Binder design against a DUF1697 domain-containing protein

The target is a DUF1697 domain-containing protein from Nakamurella antarctica.

Target sequence: MSRPPQHTSLRHGTMAPMTTYVALLRAVNVGGAKVSMTALREIALRQGWTNVSTYINSGNLLFDSLDGPIRAADLVSSGIEAAIDRHVAVVVRTPDQLAATLERSRELFAHDDDKHVAIAFLDRPVQPASLGQYDLERYVVDGAQVHLLYPTGLGNSKLTTPLIEKKLDAVATTRGRKTVMALVARASKQA

Starting binder: MSEEQRKLEEQLYDLEEKLDNLILMTPIGGHKKQRESYIKDIEEIIEQLPEDRKKEFREILNDII

Co-folded model of the target and the binder:
């Protein structure tokens, strides 16, 4: 199956095609500070971005933009800081990046329930490193993602997102595999 | 959309986030009473929405559970 053409050279008199992104906010659900869905939409719309939506919570913002991924992440983060006076780290992915991540997760944890599997998305690629040894949890550090298996849930585990951030010296934001599946579906339909 | 609908949808996003987080943080089947309470609250709010919005939020709920 071929994808729709997105080449500007094939479209006389048209602007370059926008890129679809999913912004993954570093979770800020603990405590009183939270970015509202309305605030996130307004931040994105002020950038001139289109097809703006969120999924299940304010931590997953979908949009089309002409900006590159690093600038898009910075604009979302700066917009949030301007709105709530708090820094919220932001990681951005394209539909193709999310789909590739999901494919890799399914290769690694093919026989595991989606609800036991998570992905930590990193703000930069990292070299493989130890996050410790665990009797039940499993992990694979793979470029700009950490693939995770939590047989008893994340809340019972010492393999936490803050530990991952500390060990890898990177921003990390974690999503369950079911959420990533839904984000791939929504973002690919938009793209 | 009306201000009333906007408030209902904000409540839904909040509750769905809480349910999604609870499921991620706990064993499968754990915290059954709290999960059921979130699901009940979500379903009650969904029923107050227009049909096209009901469909969307039911799909999100099904993705979570």

All structures here are modeled, so every effect on binding is a prediction rather than a measurement.

1. By the model's reckoning, E17D/E56P binds about as well as the starting design. In the binder's first helix, Asp17 trades glutamate's salt bridge with target Lys34 for hydrogen bonds to target Ser58. In its third helix, Pro56 gives up a salt bridge with target Arg186. Gains and losses may cancel, or neither bridge may matter much. The starting design remains the parent sequence.

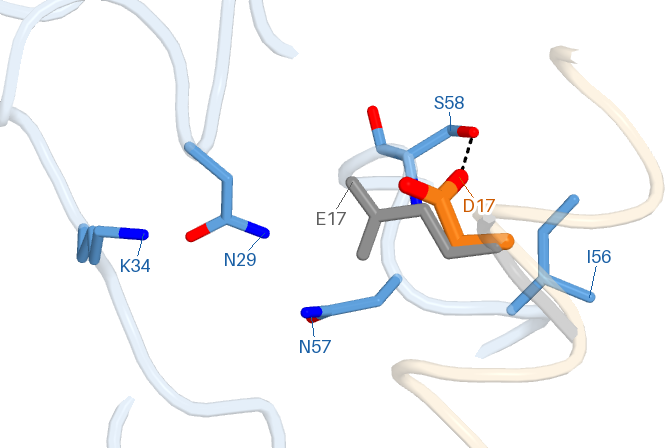
E17D, with the old side chain in gray, the new one in orange, and target residues including Lys34, Asn57 and Ser58 in blue. Only one of the repeated predictions is pictured each time, with dashes for its possible hydrogen bonds; a bond that most other predictions lack is treated as absent in the text.

2. For L24F/I28S/D63W, the predicted call is reduced binding. In the parent sequence, binder Leu24 lies against target Leu154, binder loop residue Ile28 meets target Lys115 and His116, and binder Asp63 hydrogen-bonds to target Tyr55. The candidate has no reliable placement, so crowding by the two aromatic rings is only a guess.

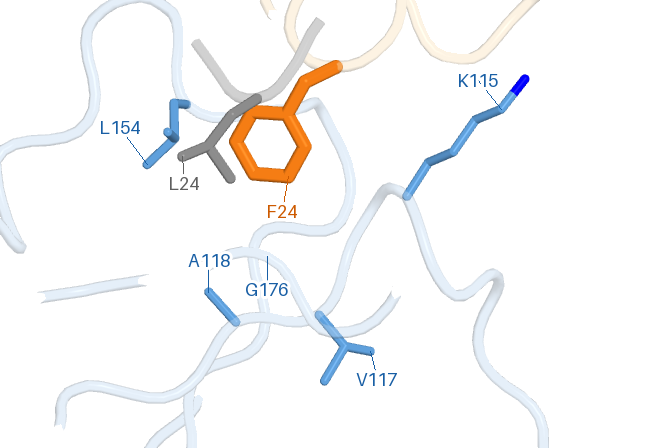
L24F beside target Lys115, Ala118 and Leu154.

3. With E59Q/D63E, the binder is predicted to hold the target more tightly. Both replacements sit in its third helix. Binder Glu63 keeps the hydrogen bonds to target Tyr55 and Lys178, and adds packing against Ala182 and a salt bridge with Arg186 on a target helix. Binder Gln59 only grazes that arginine, and binder Glu10 loses a hydrogen bond to target Thr38. Glutamate's longer reach probably explains the gain, though neither replacement is tested alone. This candidate becomes the parent sequence.

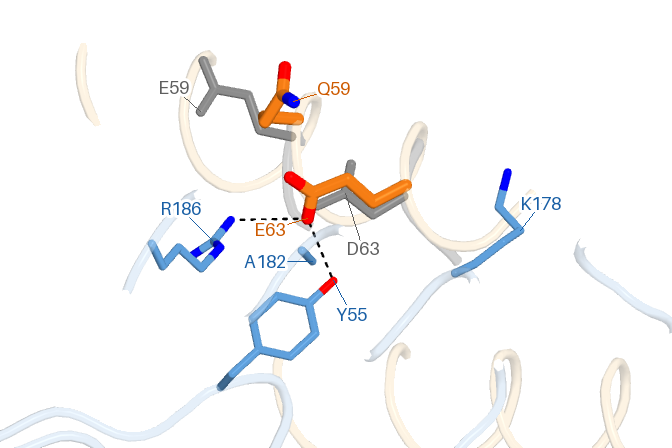
D63E and E59Q with target Tyr55, Lys178, Ala182 and Arg186.

4. Assessed for binding, Y13N/E17D/M25N is computed to be far weaker than the parent sequence. Binder Tyr13 had covered target Met37 and Ile56, binder Glu17 had paired with target Lys34, and binder Met25 had rested on target Leu154 and Gly155. No dependable complex emerges, but the small, polar asparagines plausibly strip two hydrophobic contacts from the first helix.

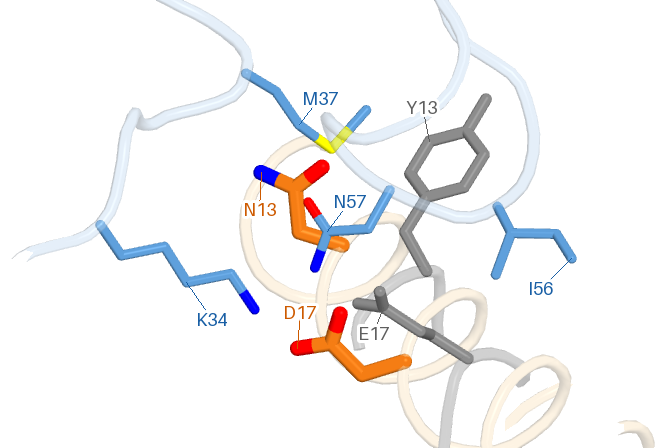
E17D and Y13N overlaid on the parent's pose, near target Lys34, Met37, Ile56 and Asn57.

5. The model rates I23H/E56R a far weaker binder than the parent sequence. Binder Ile23 had leaned on target Lys115, and binder Glu56 had paired with target Arg186. An arginine facing that arginine could be repelled, but the candidate's position is uncertain and the histidine may share the blame.

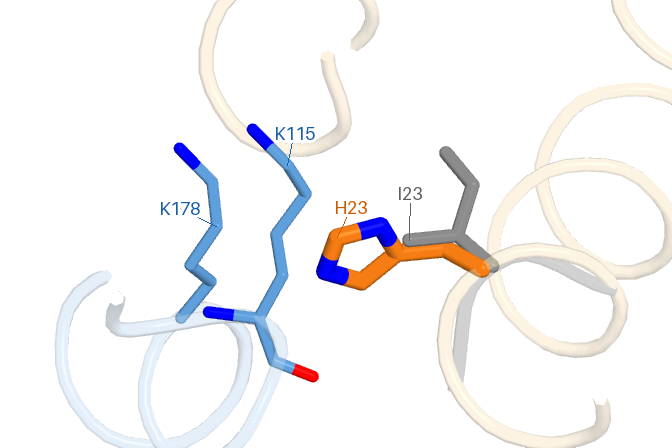
I23H overlaid on the parent's pose, near target Lys115 and Lys178.

6. For D14S/I65L, the prediction is sharply reduced binding. Binder Asp14 had only brushed target Asn57, and the binder's terminal Ile65 had bonded to target Lys115 through its backbone. The model cannot place this candidate confidently, and those modest contacts do not explain so large a loss.

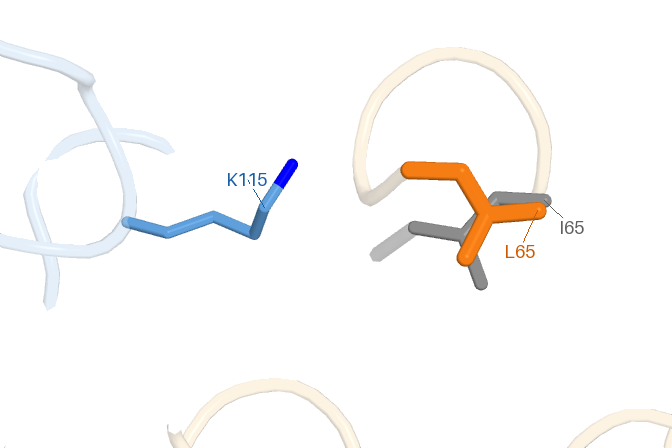
I65L overlaid on the parent's pose, beside target Lys115.

7. With Y13M/E63W/I65Q, the binder is expected to bind far less tightly. Tryptophan cannot reproduce binder Glu63's salt bridge with target Arg186, and methionine removes the ring that binder Tyr13 sets against target Met37 and Ile56. Either loss could matter, as could the new terminal residue; there is no trustworthy pose to consult.

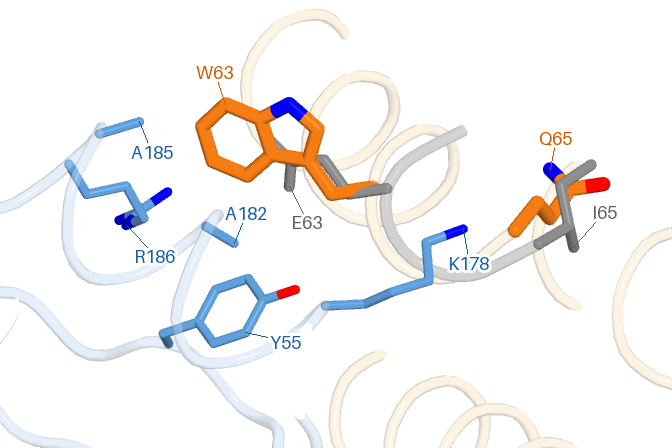
E63W and I65Q with target Tyr55, Lys178, Ala182 and Arg186.

8. Binding of L24H/E63D is modeled as far weaker than that of the parent sequence, with no settled pose. Shortening binder Glu63 probably forfeits its reach to target Arg186. Yet the starting design docks with aspartate there, so suspicion also falls on binder His24, a polar ring where leucine had met target Leu154.

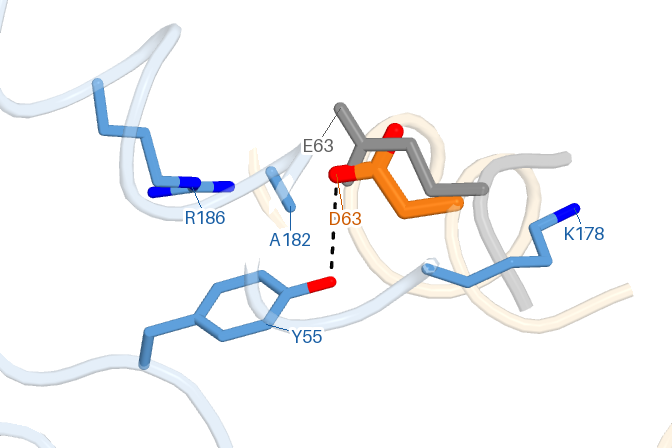
E63D among target Tyr55, Lys178, Ala182 and Arg186.

9. By the model's estimate, D20K/P27L is a much weaker binder than the parent sequence. Binder Asp20 had touched target Ile56 and hydrogen-bonded to target Thr179, while binder Pro27 had sat against target Thr152. Reversing a charge in the first helix or loosening the following loop could disturb the fit, though the new arrangement is unresolved.

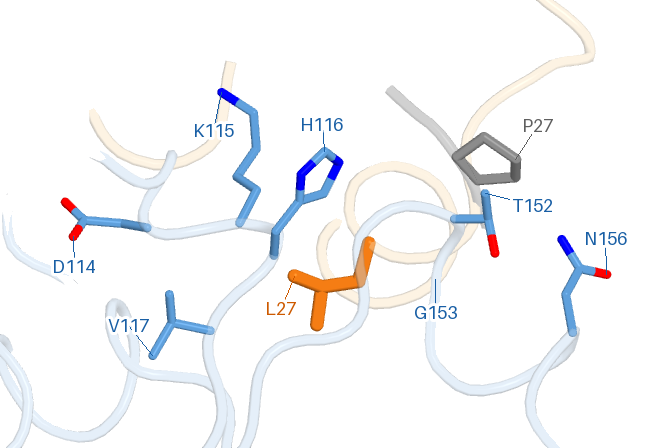
P27L overlaid on the parent's pose, near target Lys115, His116, Thr152 and Gly153.

10. For L24N/M25L, the predicted call is a large loss of binding. Binder Leu24 and Met25, at the end of the first helix, had nestled against the target loop at Leu154 and Gly155, making backbone-to-backbone hydrogen bonds. The candidate finds no convincing pose, which suggests that those bonds depend on suitably shaped hydrophobic side chains alongside them.

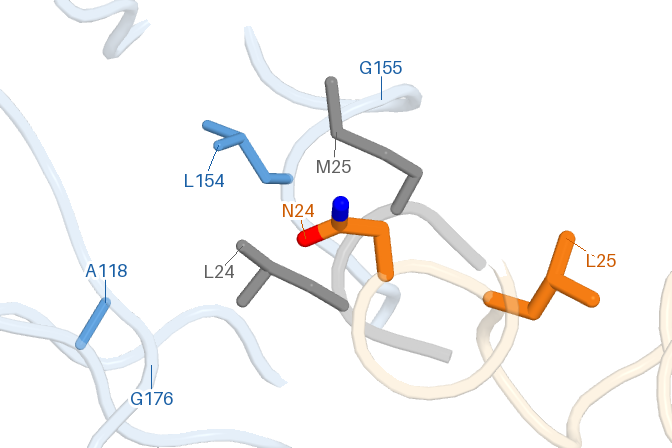
M25L and L24N overlaid on the parent's pose, near target Ala118, Leu154, Gly155 and Gly176.

11. With E17G/E56D, the binder is predicted to bind far more tightly. Binder Gly17 loses the salt bridge with target Lys34 and only skims target Val30, Ile56 and Asn57, while binder Asp56 loses the bridge with target Arg186. Elsewhere, binder Asn21 gains contact with target Val30, and binder Pro27 with target Lys115. Removing a side chain may let the first helix settle closer, but the two replacements cannot be credited separately. Both enter the parent sequence.

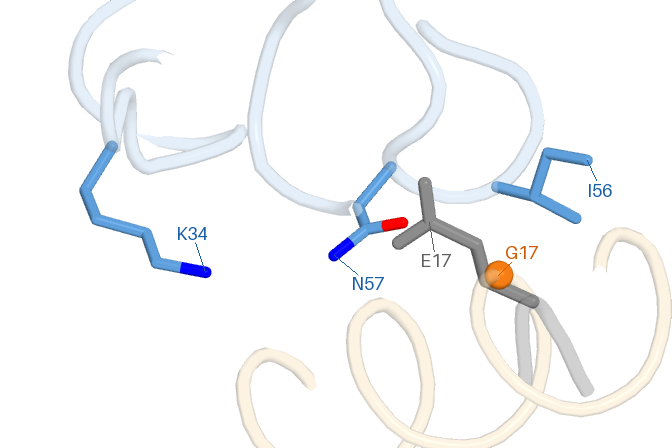
E17G opposite target Lys34, Ile56 and Asn57.

12. Assessed against the new parent sequence, H31K/D56E is computed to bind far less strongly. Neither binder His31, in a loop, nor binder Asp56 had a lasting target contact, and the candidate cannot be placed reliably. The contacts leave this result unexplained.

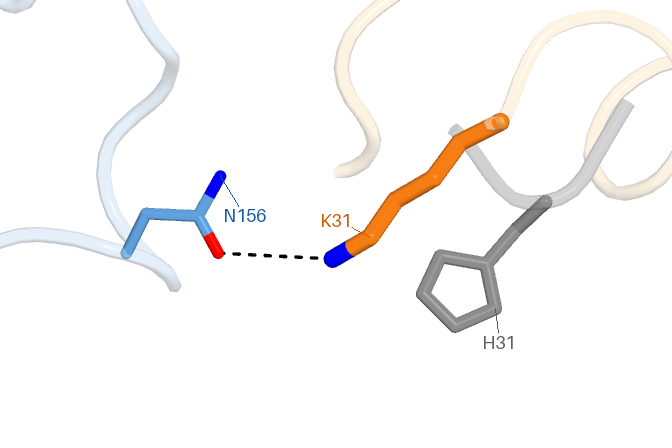
H31K with target Asn156.

13. The model judges R6Q/E63N a weaker binder than the parent sequence. Binder Gln6 drops a faint contact with target Thr38. Binder Asn63 hydrogen-bonds to target Tyr55 and Lys178 but has no charge to pair with target Arg186. Binder Asn21 and Pro27 also lose packing, although binder Ile65 gains a backbone hydrogen bond to target Lys115. The missing salt bridge is a likely, unproven cause.

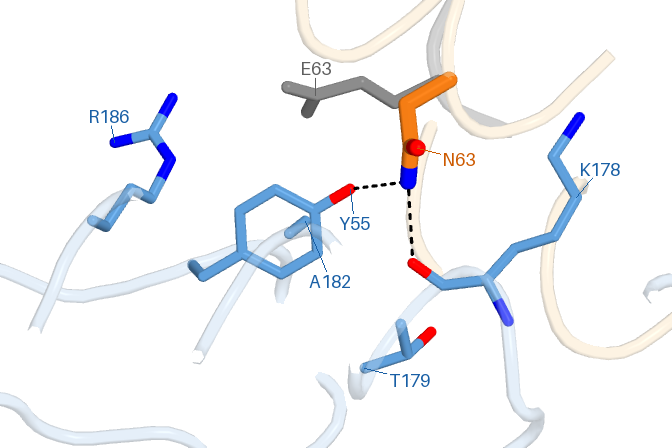
E63N with target Tyr55, Lys178, Ala182 and Arg186.

14. For M25F/I60R/E63V, the prediction is greatly reduced binding. Binder Ile60 and Glu63 had both pressed against target Tyr55. The replacements remove the acid that paired with target Arg186, add a positive charge nearby, and put a rigid ring where binder Met25 met target Leu154. Any of these could hurt, and the modeled complex is too uncertain to say which.

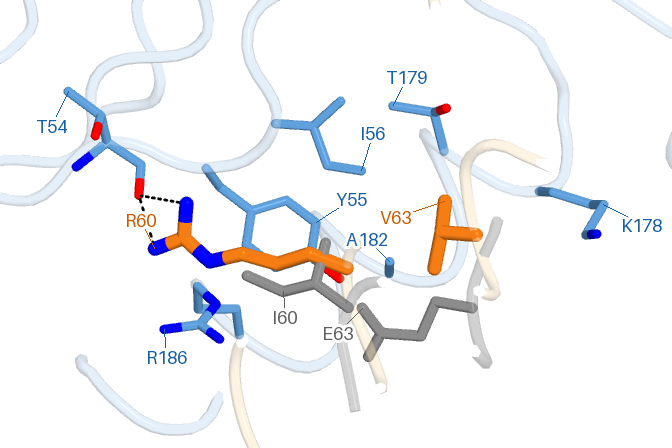
E63V and I60R with target Tyr55, Ile56, Ala182 and Arg186.

15. With T26S/I28L/H31K, the binder is expected to bind more tightly. All three sit in loop positions. Binder Leu28 rests on target Thr152, whereas isoleucine had met target His116, and binder positions 26 and 31 make no persistent contact before or after. Better loop seating may be responsible, though no replacement is isolated. Lysine at binder position 31 is tolerated here, hinting that candidate 12 suffers from D56E or from that particular pairing. All three replacements are kept.

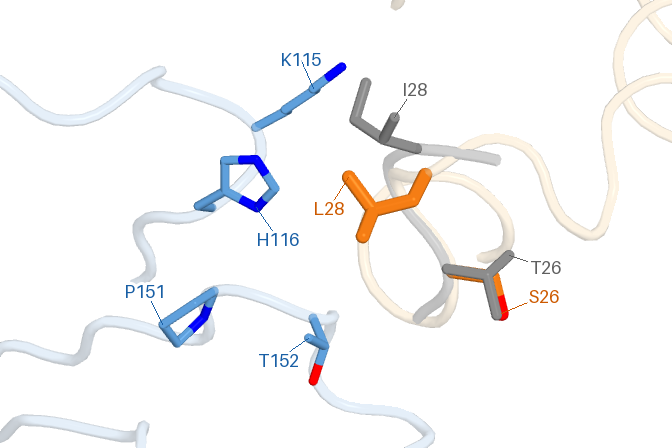
I28L and T26S near target Lys115, His116, Pro151 and Thr152.

Candidate 15 is the best overall. It carries E17G/T26S/I28L/H31K/E56D/E59Q/D63E and is predicted to bind far better than the starting design, with a confidently modeled interface.

Final binder: MSEEQRKLEEQLYDLEGKLDNLILMSPLGGKKKQRESYIKDIEEIIEQLPEDRKKDFRQILNEII

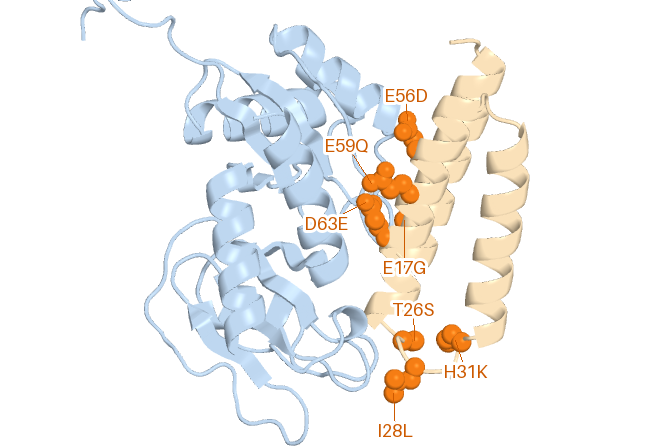
The final complex, with the target in pale blue, the binder in pale orange, and side chains that differ from the start as orange spheres.

The predictions favor a binder that lays hydrophobic side chains on the target's loops: binder Tyr13 on target Met37 and Ile56, binder Leu24 and Met25 along target Leu154 and Gly155, binder Pro27 and Leu28 on target Thr152, and binder Ile60 on target Tyr55. Binder Glu10, Asp14 and Asp20 add hydrogen bonds to target Thr38, Asn57 and Thr179, respectively. Binder position 63 does best with glutamate, an acid long enough to reach both target Tyr55 and Arg186, while binder Gly17 and Asp56 are favored together despite costing two salt bridges.

Because replacements always come in groups, the cautions are tentative. The predictions disfavor polar or aromatic residues at binder positions 24 and 25, loss of the ring at 13 or the proline at 27, positive charges at 20, 56 and 60, and uncharged residues at 63.